The target is a bacterial YlxR domain-containing protein.

Target sequence: MKHVPIRRCVSCRRTAPKHELLRFTRQRDPATGAWRVMLDPTQKLPGRGAYLCPRRECVQQAMKKRLLDKALRTAVPRELLEPLLMEGVEGQAFVSAKKQKHSNGG

Starting binder: NWLFFRLEFRFTIAQFKLEAREVVKKGSKKQKKKFRNELKKNKKKFRKKAEKVYKKEPGISEEEYKKELSMIDTEFNNLINEMEKEIKKQ

Co-folded model of the target and the binder:
């Protein structure tokens, strides 16, 4: 049986196979000397990783409490996470992760 | 997976928008041209990746796929055009 690494969401603290979580990492941009925060969907980028459930609640908590900033030891501007709330994370994660009722009278 | 692809794209565009501000404010003409070329390369990369994911995953409508391609084009073209304008100023 192949081993699948387990990681912990920085927001809700639940563990899951790492490919079920969003991985963030940082890379130094040699041209500017600044850190660039990367969303790493292949999970192959080197360096320290921080993991987050693809759920609106977890993204919001990470923004409020600066949880990715702490985990990556660099600033993670709000502008990088806000787009995740606006379209992709809420639509799919909420529908697929929960037993949906017809809340709109559908 | 389509969700993770869409999130990667949105995060990457947000990062490029922040970098564009720095490059416009502090970048040499050479650095601006390099950044513009990186944007062009990434536009092609994301379009290709979107196609690859679309072909491999069931349940993605053609309408949703075309909408995402349009968004990729719009976001990258806006940044590329901004950089072209800035390069011409110098």
């Amino acid at each position: 049986m192949k081993h699948v690494p387990i990681r912990r969401c920085v927001s809700c603290r639940r563990t899951a196979p790492k490919h079920e979580l969003l991985r963030f990492t940082r890379q130094r941009d040699p041209a500017t000397g600044a850190w660039r925060v990367m969303l790493d969907p292949t999970q192959k980028l080197p360096g320290r990783g921080a993991y987050l459930c693809p759920r609106r609640e977890c993204v919001q908590q990470a923004m409020k409490k600066r949880l990715l900033d702490k985990a990556l030891r660099t600033a993670v501007p709000r502008e990088l996470l806000e787009p995740l709330l606006m379209e992709g994370v809420e639509g799919q994660a909420f529908v697929s992760a929960k037993k949906q009722k017809h809340s709109n009278g559908g | 997976n389509w969700l993770f692809f869409r999130l990667e794209f949105r995060f990457t565009i947000a990062q490029f928008k922040l970098e564009a501000r720095e490059v416009v404010k502090k970048g040499s003409k050479k650095q601006k041209k390099k950044f513009r070329n990186e944007l062009k390369k990434n536009k092609k990369k994301f379009r290709k990746k979107a196609e690859k994911v679309y072909k491999k995953e069931p349940g993605i409508s053609e309408e949703e796929y075309k909408k995402e391609l349009s968004m990729i084009d719009t976001e990258f073209n806006n940044l590329i055009n901004e950089m072209e304008k800035e390069i011409k100023k110098q």

All structures and binding outcomes here are predictions from modeled interfaces, not measurements.

Q: Does binding survive the binder substitution E19D intact?

A: Yes, and it is predicted to improve. On the binder's first helix, E19 pairs with target R36 but lies near the target's negative D29. The shorter aspartate keeps the salt bridge without that close approach, plausibly easing repulsion. Elsewhere, binder R21 gains a salt bridge to target E79, while binder E38 loses one to R36. This variant becomes the template, the best design so far.

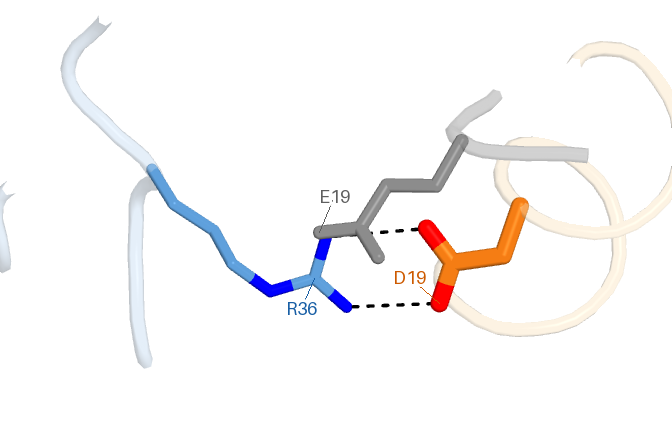
E19D beside target R36, with the old side chain gray, the new one orange and target residues blue. Throughout, dashed lines are the polar contacts of just the one model drawn; only those that persist from model to model count as bonds in the text.

Q: Is E8P/L18N/D19Q expected to increase affinity?

A: No; a large decrease is expected, and the binder cannot be placed reliably. Proline may disrupt the first helix, asparagine replaces a leucine resting on target P77, E79 and L80, and glutamine removes the charge facing target R36. Any could contribute. The template stays.

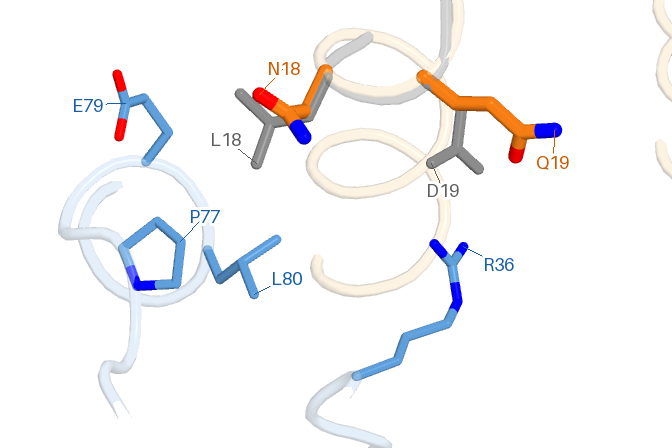
L18N and D19Q laid onto the template's pose, with target R36, P77, E79 and L80.

Q: If we make E8Y, do we lose affinity?

A: No, we are predicted to gain it. The glutamate touches only target P41, while tyrosine reaches target L39 too. An aromatic ring probably suits these nonpolar neighbors better than a charge does. Y8 joins the template.

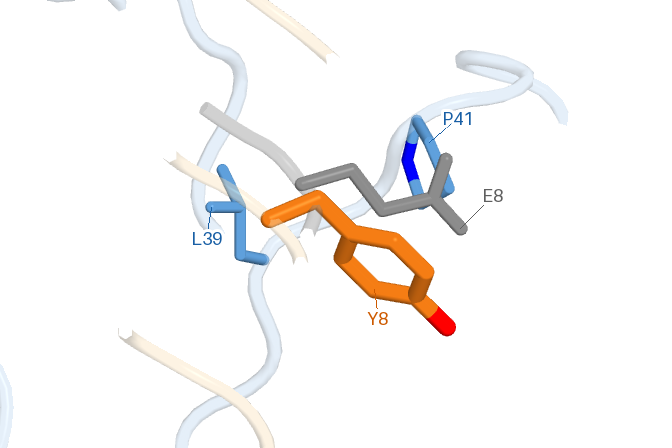
E8Y with target L39 and P41.

Q: Is F4V/L7F/I60K better, worse or the same as the template?

A: Worse, by prediction. F4 covers target E20, L21, L22 and P54, whereas valine only grazes H19 and L22. The bulkier F7 adds contact with target P54 and G88, and the binder shifts. Position 60, in a binder loop, has no lasting target contact either way. Lost packing at position 4 is a plausible but unisolated cause. We keep the template.

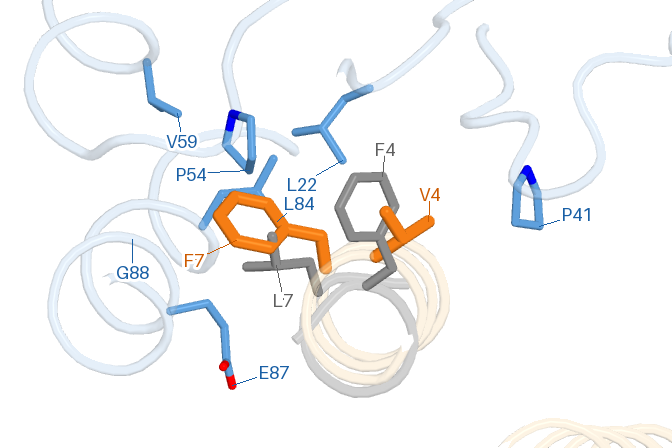
L7F and F4V with target L22, P41, P54, V59, L84, E87 and G88.

Q: Does binding survive F4L/R10Y/F11I intact?

A: No, it is predicted to weaken sharply, with no dependable binding position. The variant removes the ring at position 4, R10's salt bridge to target E87, and the F11 ring nestled among target F24, V37, M38, L39 and L80. We cannot apportion the damage, and none is kept.

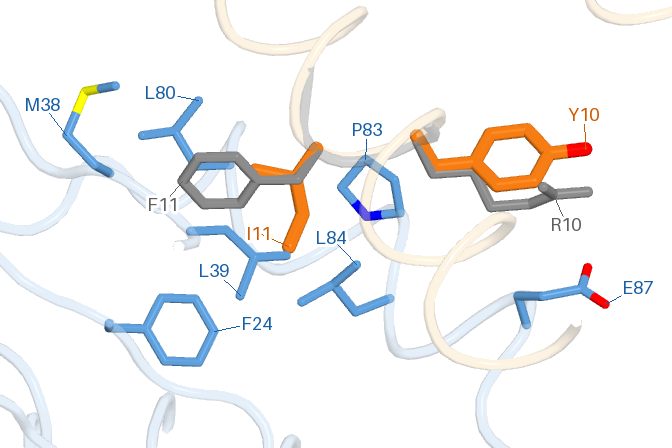
F11I and R10Y laid onto the template's pose, with target F24, M38, L39, L80, P83, L84 and E87.

Q: Is F4H expected to increase affinity?

A: No; little change is expected. Histidine still lies against target E20, L21 and L22, though it lets go of P54. A smaller, more polar ring apparently serves about as well here. The template retains F4.

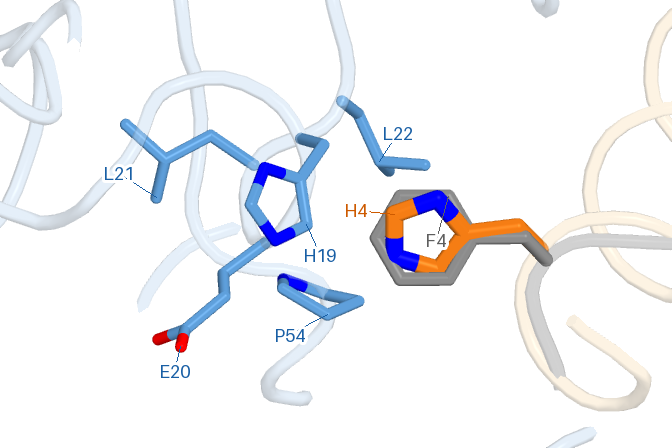
F4H with target H19, E20, L21, L22 and P54.

Q: If we make L18E, do we lose affinity?

A: Yes, predicted affinity falls. Leucine sits against target P77, E79 and L80. Glutamate gives up that packing and brings its negative charge near E79, both likely costs. L18 stays.

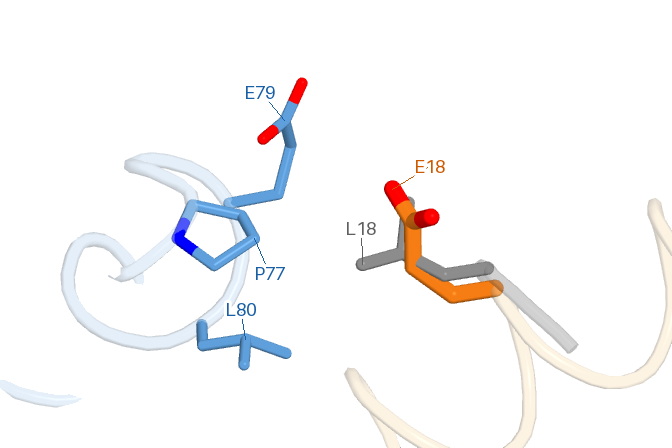
L18E with target P77, E79 and L80.

Q: How does F4H/L7M/E68Q compare with the template?

A: It is predicted to bind better. Flexible methionine keeps leucine's contacts with target L22, L84 and E87 and adds P54, which H4 also touches this time. The binder shifts, bringing its L3 against target E87 and its R10 against target P83 and M86. Position 68, on the binder's third helix, makes no stable target contact before or after. Since F4H alone changes little, L7M is a tempting explanation, but it is not isolated. All three enter the template.

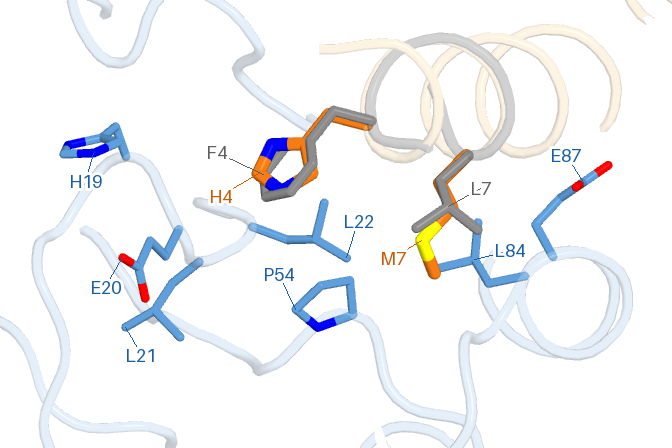
L7M and F4H with target H19, E20, L21, L22, P54, L84 and E87.

Q: Does binding survive L3K intact?

A: No, the prediction is much weaker binding. Near the start of the first helix, L3 meets target P54, E87 and V89. Lysine touches only P54, and hydrogen-bonds to its backbone. That bond apparently cannot repay the lost packing, so L3 remains.

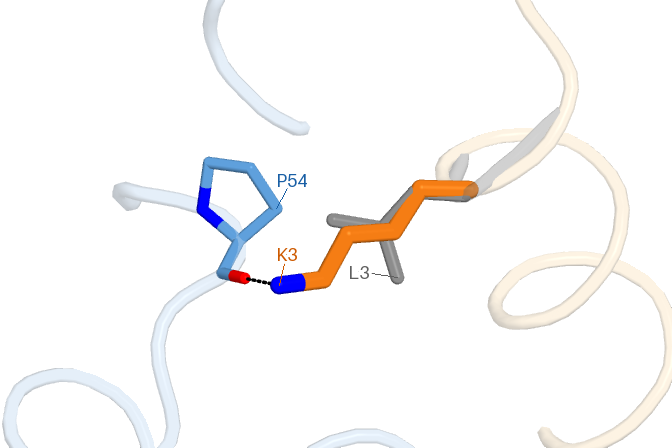
L3K with target P54, the old binder laid onto the new pose.

Q: Is L3F/F11Y/L18A expected to increase affinity?

A: No; a large decrease is expected. F3 loses target V89, and A18 merely brushes target E79. Y11 keeps most of phenylalanine's neighbors, adds target L81 and hydrogen-bonds to the backbone of target V37, but brings a hydroxyl into greasy surroundings. Their separate effects are unresolved, and the template stands.

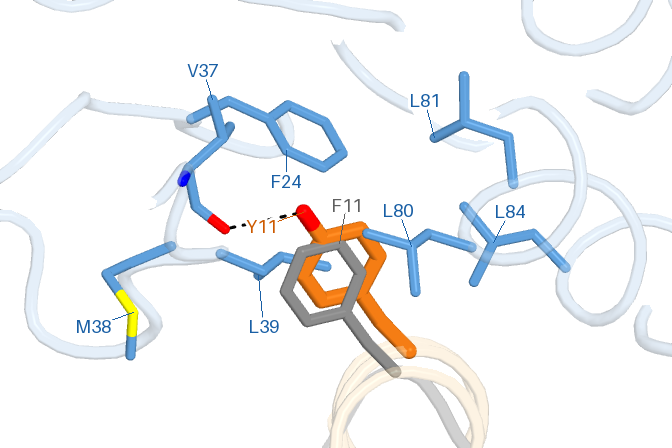
F11Y with target F24, V37, M38, L39, L80, L81 and L84.

Q: If we make H4A, do we lose affinity?

A: Yes, modeled affinity drops. Alanine holds none of histidine's contacts with target E20, L21, L22 and P54. Since phenylalanine and histidine perform similarly, this position seems to need a side chain large enough to span the patch. We keep H4.

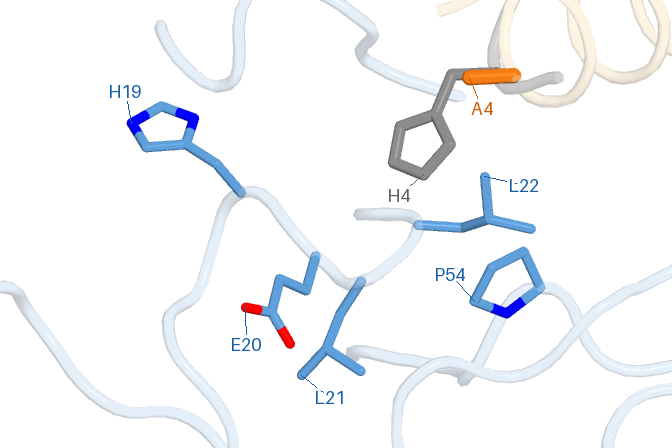
H4A with target H19, E20, L21, L22 and P54.

Q: Is D19V better, worse or the same for binding?

A: Worse, as computed. Valine cannot form the salt bridge to target R36 and finds no lasting contact in its place. The negative charge appears to matter, and D19 stays.

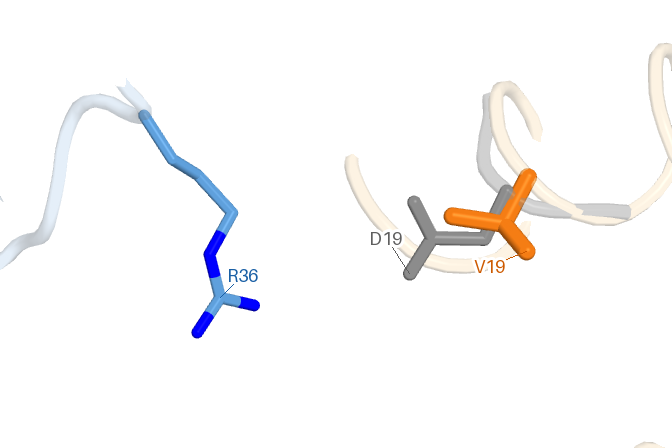
D19V with target R36.

Q: Does binding survive M7L/Y8A/Q15N intact?

A: No, it is predicted to weaken greatly. L7 loses target P54, and A8 loses target L39. N15, like glutamine, touches target L80 and hydrogen-bonds to the V37 backbone, and it now hydrogen-bonds to target R36. Binder L3 also parts from target E87, and binder R10 from target P83 and M86. Thinner packing may explain the result, though no single substitution can be blamed. The template is unchanged.

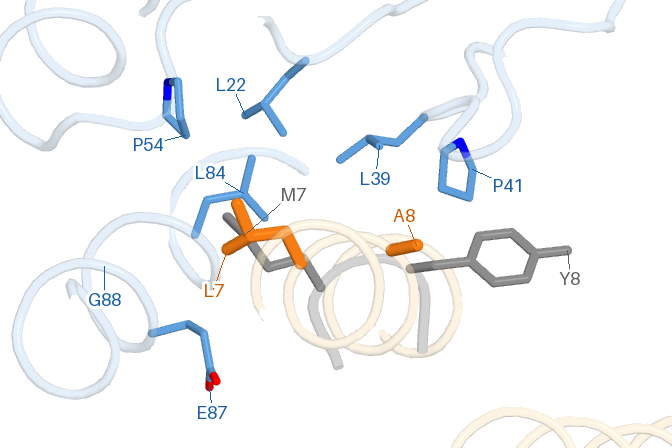
M7L and Y8A with target L22, L39, P41, P54, L84, E87 and G88.

Q: Is L3F alone expected to increase affinity?

A: No; a steep decrease is expected. The ring keeps target P54 and E87 but loses V89, as lysine does. Leucine's shape may matter beyond its hydrophobicity, although this small contact change hardly explains so large a drop. L3F could by itself account for the earlier L3F/F11Y/L18A result. L3 stays.

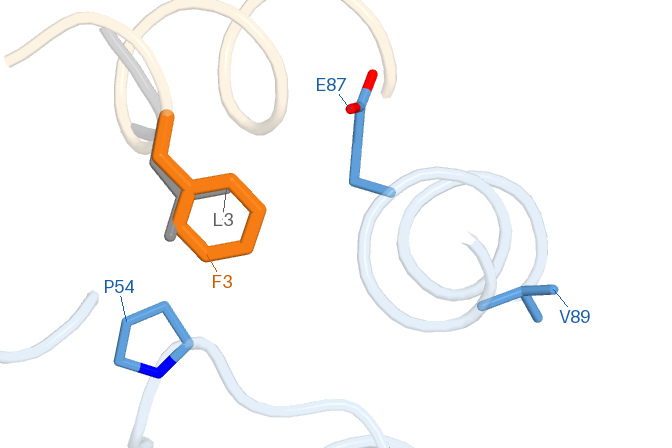
L3F with target P54, E87 and V89.

Q: If we make F11T, do we lose affinity?

A: Yes, predicted affinity falls a long way. Small, polar threonine touches only target L39 and L84, abandoning F24, V37, M38 and L80. The binder shifts, and its Q15 loses both target L80 and the hydrogen bond to target V37. F11 thus seems to anchor its neighbors too, and we retain it.

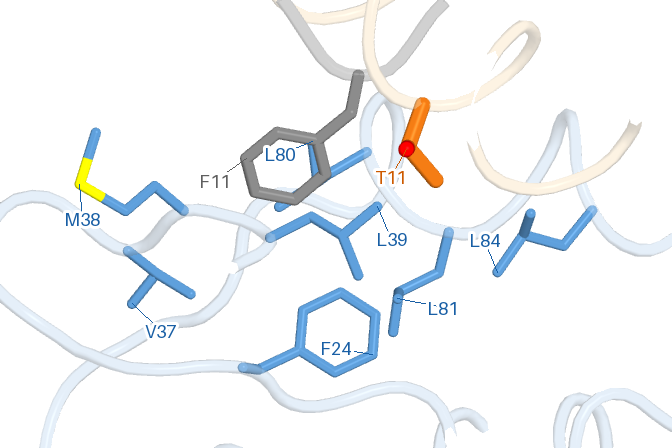
F11T with target F24, V37, M38, L39, L80, L81 and L84.

Q: Is R10N better, worse or the same as the template?

A: It is predicted to be worse. Arginine lies along target P83, M86 and E87 and forms a salt bridge with E87. Asparagine keeps P83 but loses M86, and offers E87 only a neutral hydrogen bond. Length and charge probably both count. R10 stays.

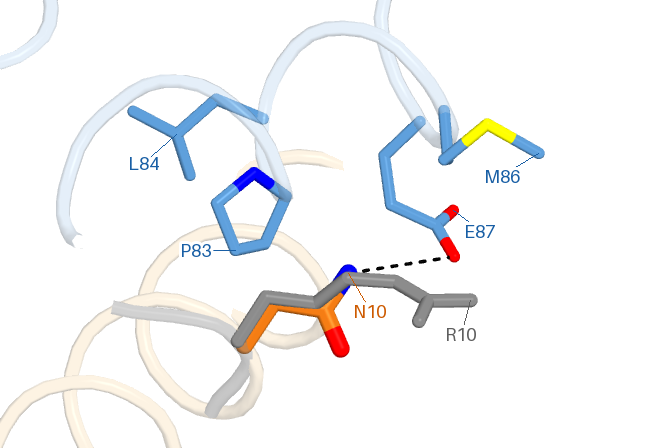
R10N with target P83, L84, M86 and E87.

The best design overall carries F4H/L7M/Y8 in its central patch, with Y8 arising from E8Y, along with E19D and E68Q. It has a confidently modeled interface and is predicted to bind far better than the starting binder.

Final binder: NWLHFRMYFRFTIAQFKLDAREVVKKGSKKQKKKFRNELKKNKKKFRKKAEKVYKKEPGISEEEYKKQLSMIDTEFNNLINEMEKEIKKQ

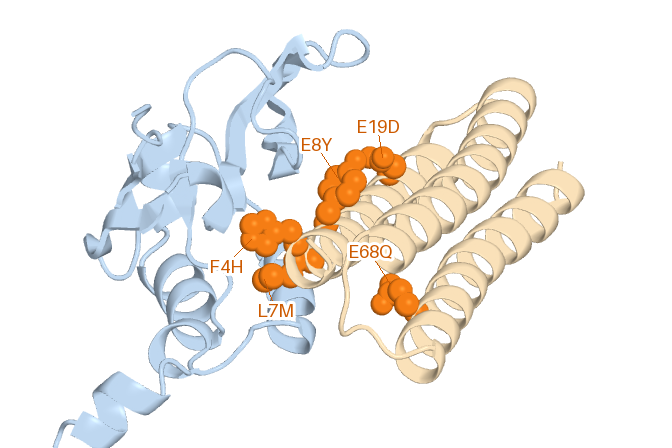
The final complex, with the target pale blue, the binder pale orange and the side chains that differ from the start as orange spheres.

What does this target want? The predictions favor one helix with a well-fitted, mostly nonpolar face. On the binder, that means F11 among target F24, V37, M38, L39 and L80, leucine at 3 reaching target V89, and leucine at 18 against target P77 and L80. They favor a ring at 4, either histidine or phenylalanine, and tyrosine at 8 over target L39 and P41. Methionine at 7 and glutamine at 15 belong to the best design, though neither is tested alone.

Around that face, the predictions favor complementary charges: arginine at 10 for target E87, and a short acid at 19 for target R36. Binder R6 and R21 also pair with target E87 and E79, but are never varied. The substitutions to avoid are small side chains at 4 or 11, lysine or phenylalanine at 3, an acid at 18, and neutral replacements that break the salt bridges at 10 and 19.